The target is the Thoeris anti-defense 2-like domain-containing protein from Lactobacillaceae.

Target sequence: MNIRDAILQAKKDGLCITRKSMPNSYFYPTNGVGRTIICRENGSFVVPGWEPQLNDLIATDWKISTVKPEKITDSQLERWSADMIENLKKEADKASK

Starting nanobody binder, numbered sequentially along the chain: DVQLVESGGGLVQAGGSLRLSCAASGFTFGNYGMIWGRQAPGKGREWVSGIGSFIGRTYYASSVKGRFTISRDNAKNTLYLQMNNLKPEDTALYYCATLASTSATSPDFRPYWGQGTQVTVSS

A model of the two together, with the target as the first chain:
């Protein structure tokens, strides 16, 4: 189905959408600050702010998944950002010139 | 391809100010946290400041807190570091970095580094 119909049907039950070409990625579109969230199969939050390309928007292989995302809050987004900054600090410490 | 290019370094007297810029391309800038780091001659790398994505919380090393201000302009794909009350010990090559993904089908975060811009603070 197209992305619009997949979103509208999945949102009835708070479920992520997925594509046949992306079998390990689960997408949860929101109007929140994190925009579209990518989740794992267990519903855990992977990355916010997924930016679809043209081919994602016009694709017809979208489908409803059984994946229910964890609650997406400002605290969850801050935690993700803090973890990414901490990982960057670790990468800085490993790099030597 | 991810590219980070720093500018705004130079020679400045102690107590002076500089503003560094980091121009980013090849990834969705607003989705990723950014840091400034520095490396003095003959020393290891030192983390300086960081700014998160989305909410944009800022972080500072204790040695620069209160003197340096990190910011970003997502519309211009640019990261900034305002450096005030500069000290000779701030002399270093300053670089920006990110953990970013260029994969549309699966997040694969990799570290990317700028070349750096030299800041020299004379006493």
């Amino acid at each position: 189905m197209n992305i619009r119909d997949a979103i509208l049907q999945a949102k009835k039950d708070g479920l992520c959408i997925t594509r046949k070409s992306m079998p390990n990625s689960y997408f949860y579109p929101t109007n929140g600050v994190g925009r579209t969230i990518i989740c794992r199969e267990n519903g855990s939050f992977v990355v916010p702010g997924w930016e679809p390309q043209l081919n994602d928007l016009i694709a017809t292989d979208w489908k409803i998944s059984t994946v229910k995302p964890e609650k997406i809050t400002d605290s969850q987004l801050e935690r993700w950002s803090a973890d990414m900054i901490e990982n960057l600090k670790k990468e800085a410490d490993k790099a030597s010139k | 391809d991810v590219q980070l290019v720093e500018s705004g370094g130079g020679l400045v007297q102690a107590g002076g100010s500089l503003r560094l810029s980091c121009a980013a391309s090849g990834f969705t800038f607003g989705n990723y946290g950014m840091i400034w780091g520095r490396q003095a001659p003959g020393k290891g790398r030192e983390w300086v400041s960081g700014i998160g994505s989305f909410i944009g919380r800022t972080y500072y090393a204790s040695s620069v807190k209160g003197r340096f201000t990190i910011s970003r302009d997502n519309a211009k794909n640019t990261l900034y570091l305002q450096m005030n009350n500069l000290k000779p010990e701030d002399t270093a090559l300053y670089y920006c970095a990110t953990l970013a993904s260029t994969s549309a089908t699966s997040p694969d975060f990799r570290p990317y580094w700028g070349q750096g811009t030299q800041v020299t603070v004379s006493s």

All structures and outcomes here are computed, not measured.

Problem 1. Binder G30, in CDR1, has no steady contact with the target. Would you keep the G30R variant or drop it?

Solution. Either way; predicted binding hardly shifts. The new arginine lies near target R35, a like charge, with little apparent penalty. The starting design remains the baseline.

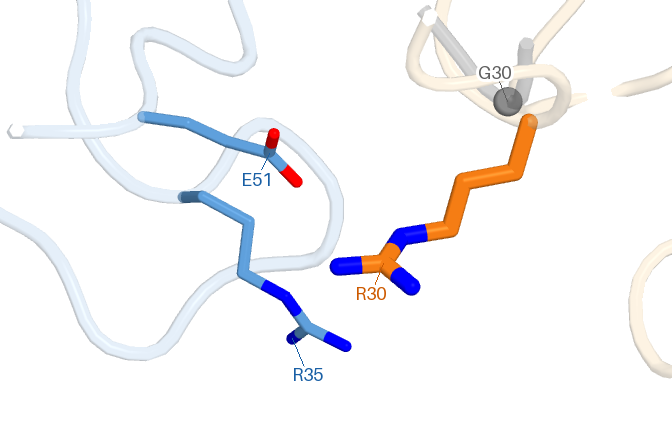
G30R beside target R35 and E51, with the old side chain gray, the new one orange and target residues blue. Dashes in these pictures mark polar contacts in a single prediction; the discussion ignores those that don't recur across predictions.

Problem 2. In the binder's CDR2, F54 rests on target P48 and W80, and I55 on target D74 and E78. Say whether F54Y/I55G hurts or helps binding.

Solution. It hurts predicted binding badly, and the variant cannot be placed reliably. The added hydroxyl may suit a nonpolar patch poorly, or glycine may loosen the loop.

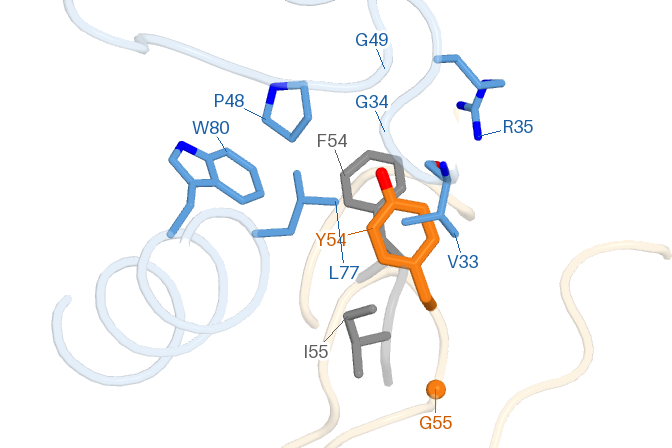
F54Y/I55G overlaid on the baseline pose, near target P48, L77 and W80.

Problem 3. Binder T28 hydrogen-bonds to target E51 and binder Y59 touches target I85, while the F54 and I55 pair covers target P48, W80, D74 and E78. Does T28R/F54I/I55T/Y59W render the binder less effective?

Solution. Yes, it is predicted to be less effective. The new contacts are uncertain. Losing the ring of F54 is one plausible cost among four simultaneous mutations.

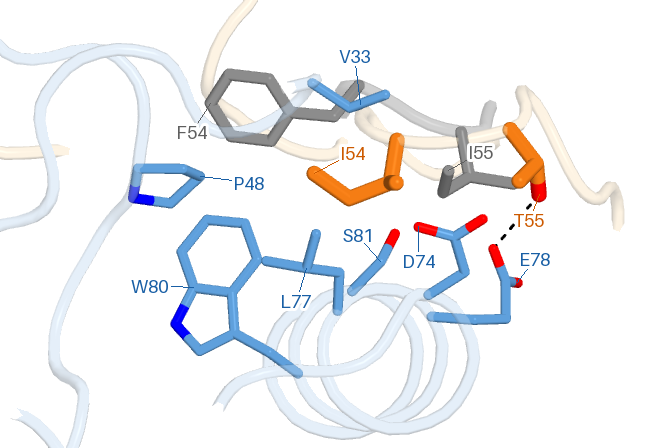
F54I/I55T among target P48, D74, E78 and W80.

Problem 4. In CDR1, binder N31 hydrogen-bonds to target R35 and the backbone of target G49, and binder G33 grazes target I85 and L88. Explain what N31T/G33Y does to binding.

Solution. It greatly impairs modelled binding, leaving no dependable pose. Threonine may not reach asparagine's partners, and tyrosine may crowd the target helix.

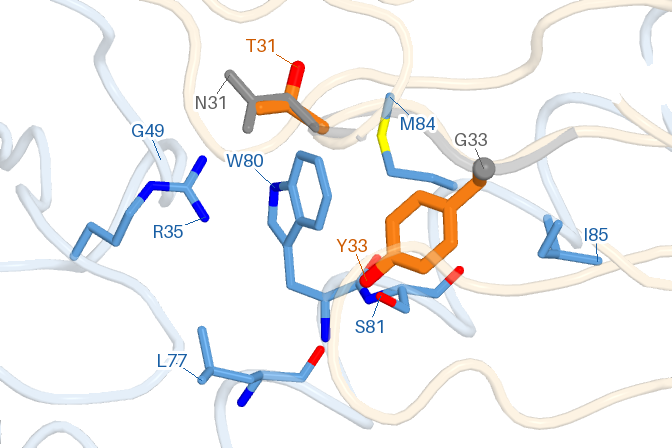
N31T/G33Y overlaid on the baseline pose, near target R35, G49, M84 and I85.

Problem 5. Binder R57 and A97 only brush target E78 and L88, respectively, while binder Y59 and P107 lie against target I85 and V47. True or false: R57S/Y59F/A97P/P107K makes a weaker binder.

Solution. True, it is predicted to be much weaker, and its placement is unclear. Proline might distort the base of CDR3, and lysine brings charge to a nonpolar contact.

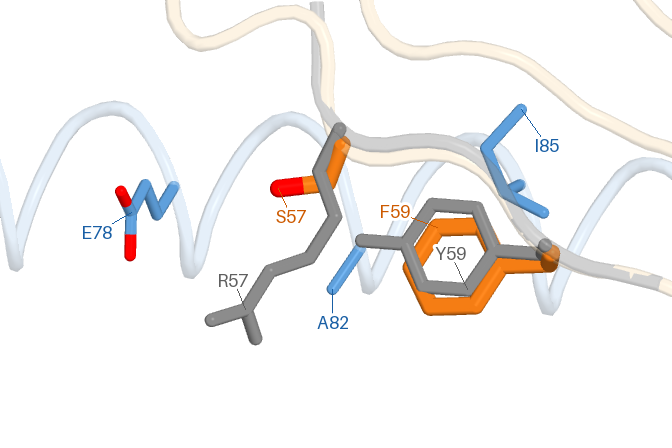
R57S/Y59F overlaid on the baseline pose, near target E78, A82 and I85.

Problem 6. Binder S53 hydrogen-bonds to target S81 through both backbone and side chain. Binder L99, in CDR3, sits against M84, N87 and L88 of the target helix. Would you keep or drop S53D/L99T?

Solution. Drop it; computed binding suffers heavily, and no trustworthy complex emerges. Aspartate may bury a charge, while threonine offers the helix less hydrophobic surface.

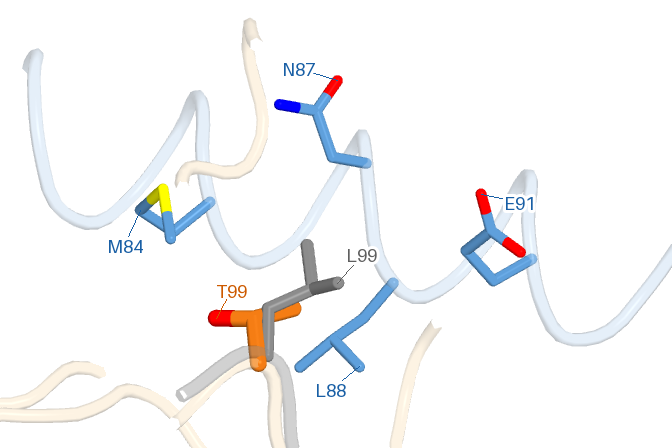
L99T overlaid on the baseline pose, near target M84, N87 and L88.

Problem 7. Binder G33 and T98 skim target L88, binder S53 bonds to target S81, and binder Y59 leans on target I85. Say whether G33Y/S53I/Y59W/T98L hurts or helps.

Solution. It hurts severely in the prediction, with no settled pose. All four mutations add bulk along the same target helix, so crowding is a reasonable guess.

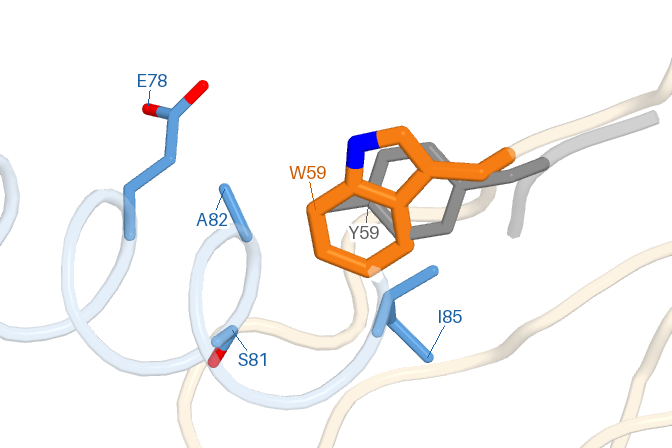
Y59W beside target E78, S81, A82 and I85.

Problem 8. In CDR3, binder L99 contacts target M84, N87 and L88, and binder F109 contacts target V47, W80 and M84. Does L99V/F109L render the binder less effective?

Solution. Yes, expected binding falls, and the contacts cannot be assigned reliably. Both side chains stay hydrophobic but shrink, so either could leave a gap.

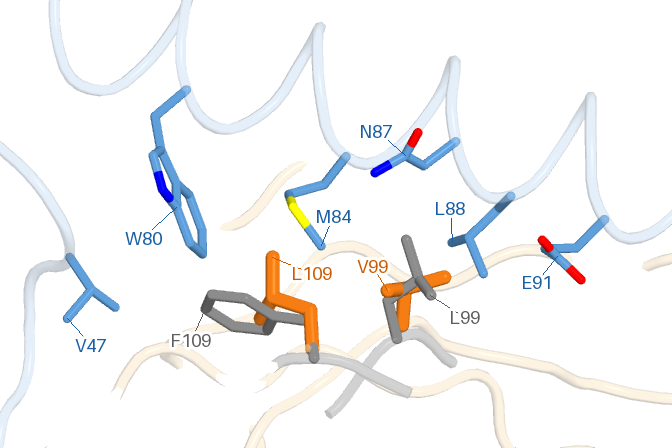
L99V/F109L against target V47, W80, M84 and L88.

Problem 9. Binder N31 hydrogen-bonds to target R35 and G49, and binder S53 to target S81. Explain what N31Q/S53H does to binding.

Solution. It impairs predicted binding and leaves the pose in doubt. Both replacements can form hydrogen bonds, but their larger size probably misplaces the bonding atoms.

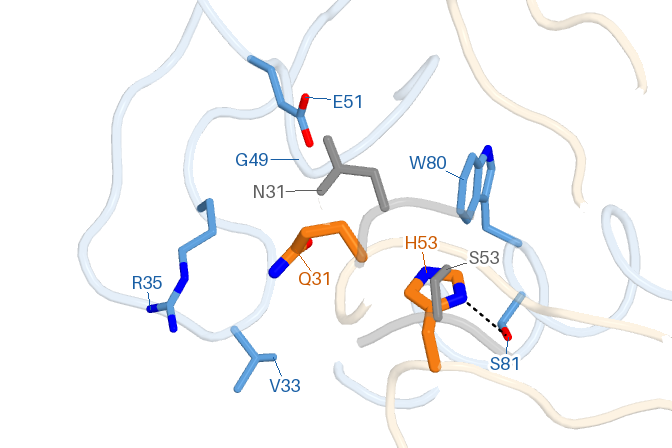
N31Q/S53H near target R35, G49 and S81.

Problem 10. Binder I55 touches target D74 and E78. Binder T105 touches target M22 and makes a backbone hydrogen bond to target S25. True or false: I55S/T105S makes a weaker binder.

Solution. False, it is predicted to be stronger and becomes the baseline. S55 hydrogen-bonds to target E78 through backbone and side chain, while S105 keeps only the M22 contact. Binder N31 gains a bond to the backbone of target P48, binder R45 and F54 reach target S96 and L77, and binder P107 leaves target V47. Serine plausibly suits the acidic patch better than isoleucine, though neither mutation is tested alone.

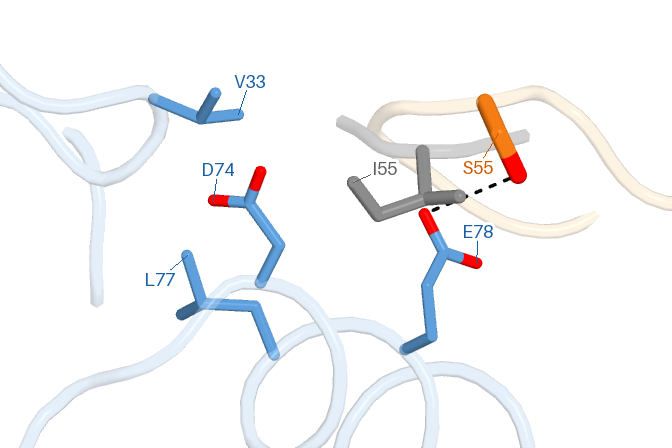
I55S beside target D74, L77 and E78.

Problem 11. Binder T28 now rests against target E51, and binder F54 against target P48, L77 and W80. Would you keep or drop T28H/F54W?

Solution. Drop it; modelled binding suffers. H28 adds a backbone hydrogen bond to E51, but W54 trades target P48 and W80 for V33, and binder N31 loses its bond to P48. The larger ring may not fit where phenylalanine sits.

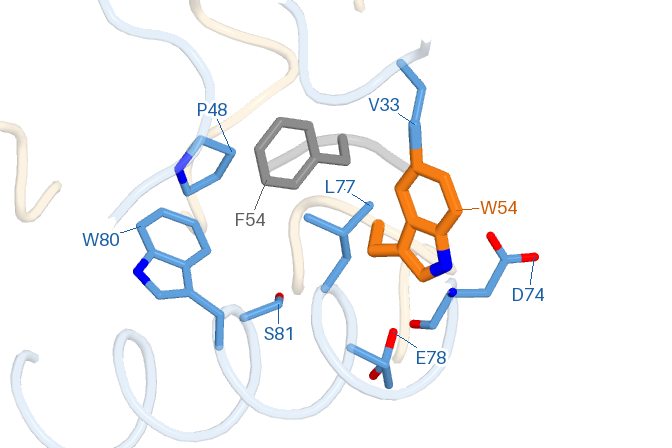
F54W among target V33, P48, L77 and W80.

Problem 12. Binder S53 bonds to target S81, and binder P107 now nestles against target I38 and V46. Say whether S53K/P107W hurts or helps.

Solution. It hurts computed binding greatly, and no credible arrangement is found. Either large side chain could overfill its site, and losing proline may also reshape CDR3.

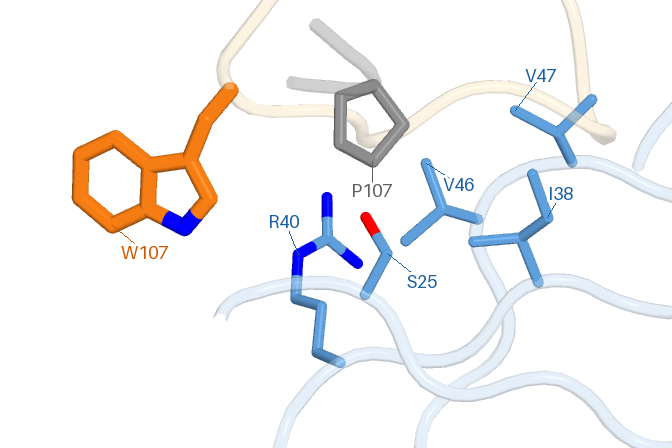
P107W overlaid on the baseline pose, near target I38, R40 and V46.

Problem 13. Binder L99 lies against target M84, N87 and L88. Does L99W render the binder less effective?

Solution. Yes, less effective by prediction. W99 keeps those partners and adds target E91, and binder Y32 meets target W80. However, binder N31 loses its bond to target P48, and binder W113 leaves target A95. The contacts alone do not explain the decline; leucine's shape may simply fit the helix better.

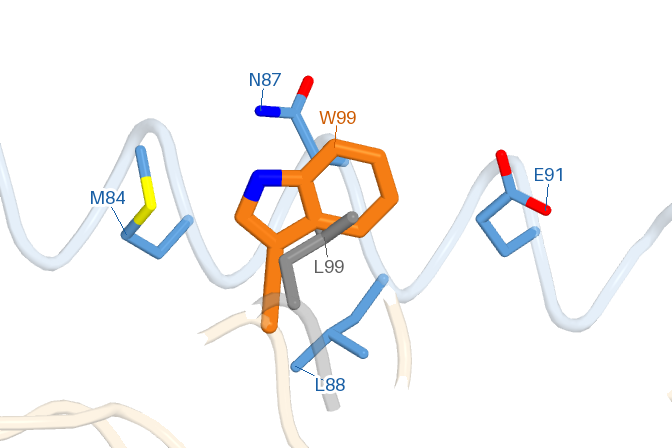
L99W against target M84, N87, L88 and E91.

Problem 14. Binder G33 scarcely reaches target I85 and L88, beside binder L99 on target M84, N87 and L88. Explain what G33F/L99Y does to binding.

Solution. It sharply impairs predicted binding, with no reliable placement. Two new aromatic rings facing one stretch of helix may keep the surfaces from closing.

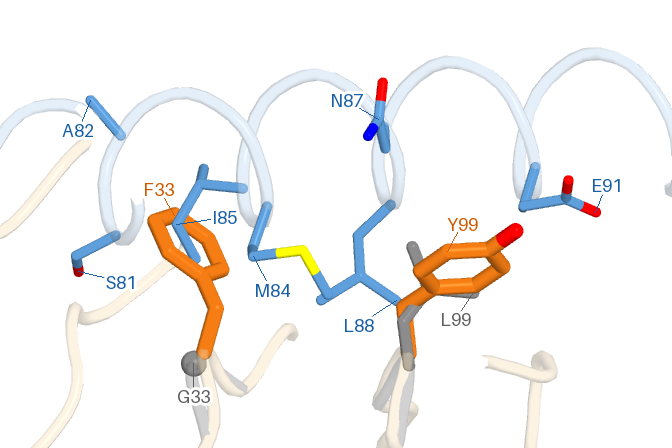
G33F/L99Y overlaid on the baseline pose, near target M84, I85 and L88.

Problem 15. Binder I35 and L99 both touch target L88, and L99 also meets target M84 and N87. True or false: I35Y/L99P makes a weaker binder.

Solution. True, it is expected to be far weaker, and its pose is unresolved. Tyrosine may crowd L88, while proline shortens the side chain and could bend the CDR3 backbone.

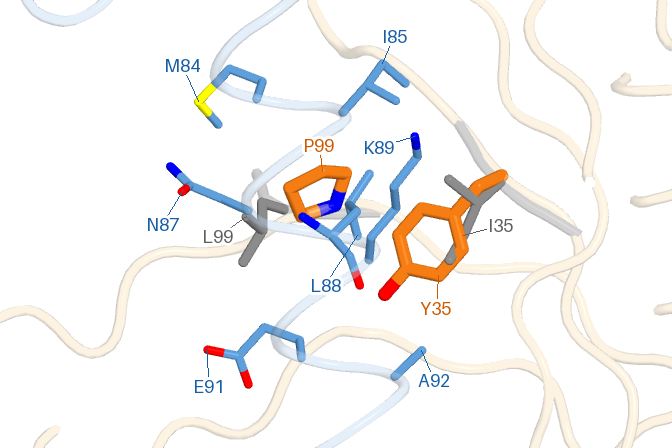
I35Y/L99P overlaid on the baseline pose, near target M84, N87 and L88.

Problem 16. Binder F109 contacts target V46, V47, W80 and M84. Would you keep the F109L variant or drop it?

Solution. Keep it; predicted binding improves, making this the baseline. L109 retains all those partners except V46. Binder Y32 gains target W80 and binder D108 forms a salt bridge with target R40, although binder N31 and W113 lose their links to target P48 and A95. A smaller side chain may let its neighbors settle. This also points to L99V as the liability in trial 8, though that baseline differs.

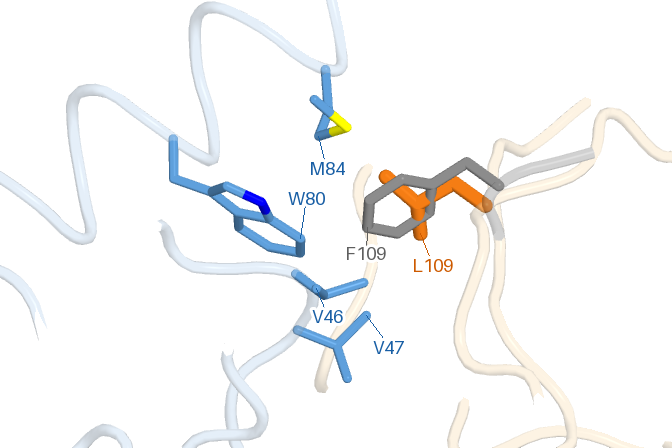
F109L among target V46, V47, W80 and M84.

Problem 17. Binder G33 grazes target I85 and L88, and binder S55 hydrogen-bonds to target E78. Binder D108 pairs with target R40, and binder L109 touches target V47, W80 and M84. Say whether G33A/S55G/D108E/L109V hurts or helps.

Solution. It helps computed binding, and all four mutations join the baseline. A33 rests on I85, E108 keeps the salt bridge, and binder S101 gains target V47. G55 and V109 make only faint contact, and binder S53 loses its side-chain bond to target S81. Alanine may fill a small gap, and glutamate may reach R40 more easily, but no single mutation can be credited.

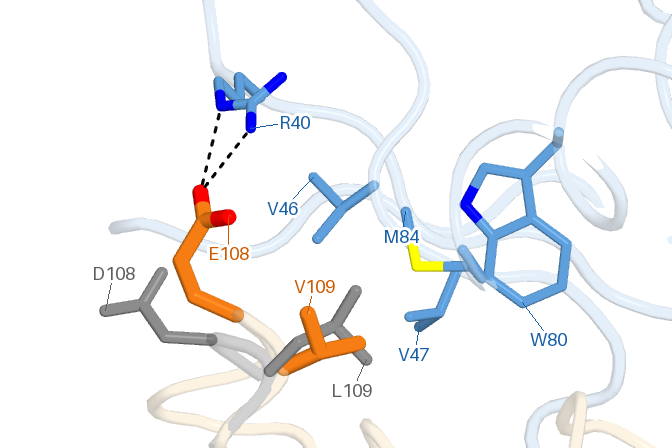
D108E/L109V near target R40, V47 and M84.

Problem 18. Binder N31 touches target G49 and hydrogen-bonds to its backbone, while binder T98 just brushes target L88. Does N31T/T98I render the binder less effective?

Solution. Yes, it is predicted to be far less effective. T31 touches target P48 and G49 without the hydrogen bond, and I98 still hardly meets L88. Binder T28 loses its bond to target E51, and binder S101 leaves target V47. Weaker polar anchoring of CDR1 is a likely cause, though T98I may contribute.

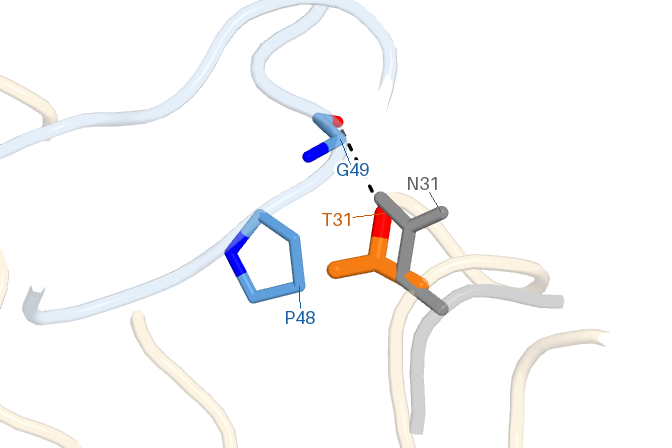
N31T beside target P48 and G49.

Problem 19. In the binder's CDR3, L99 contacts target M84, N87 and L88, S101 meets target V47, P107 touches target I38 and V46, and P111 lies on target E91. Explain what L99Y/S101Y/P107R/P111D does to binding.

Solution. It greatly impairs modelled binding, and the pose shifts. Y99 keeps its partners, but Y101 moves to I38, R107 finds no steady contact, and D111 sits near the like-charged E91. Binder F54 loses target W80, and binder A104 loses target S25 and F27. Repulsion and lost proline packing may together displace the loop.

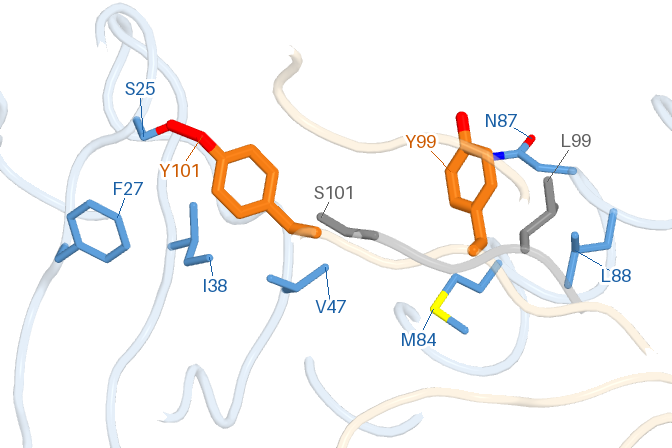
L99Y/S101Y near target I38, V47, M84 and L88.

The best design overall comes from trial 17. It differs from the start by G33A/I55G/T105S/D108E/F109V and is predicted to bind far better, with a confidently modelled interface.

Final sequence: DVQLVESGGGLVQAGGSLRLSCAASGFTFGNYAMIWGRQAPGKGREWVSGIGSFGGRTYYASSVKGRFTISRDNAKNTLYLQMNNLKPEDTALYYCATLASTSASSPEVRPYWGQGTQVTVSS

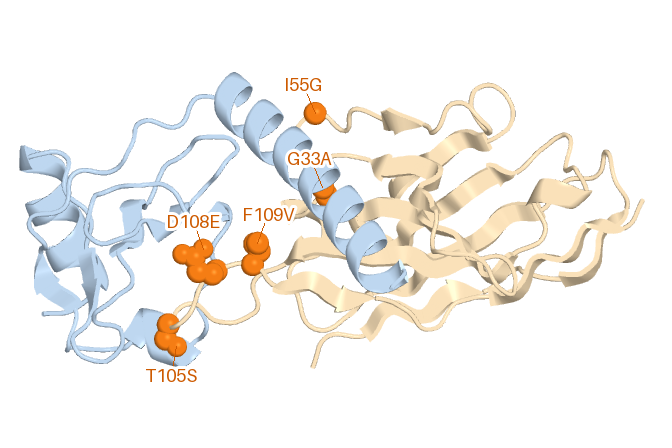
The final complex, with the target pale blue, the binder pale orange and side chains that differ from the start as orange spheres.

The predictions favor a binder that fits closely along the target helix. Binder L99 and I35 meet target L88, binder A33 and Y59 meet target I85, and binder F54 and Y32 meet target W80. Leucine at 99 and phenylalanine at 54 look worth preserving, since every variant replacing them fares worse, although only L99W is tested alone. At 109, leucine is favored over phenylalanine, and valine works in combination.

Around this core, the predictions favor short polar side chains, with binder T28, N31 and S53 hydrogen-bonding to target E51, G49 and S81. They also favor complementary charges, with binder R57 and E108 opposite target E78 and R40. Serine or glycine suits binder position 55, and prolines at 107 and 111 supply compact contacts. The changes to avoid, judging mostly from combined mutations, are aromatic rings at binder position 33, larger side chains at 53 or 107, loss of N31's hydrogen bond to target G49, and an acid beside target E91.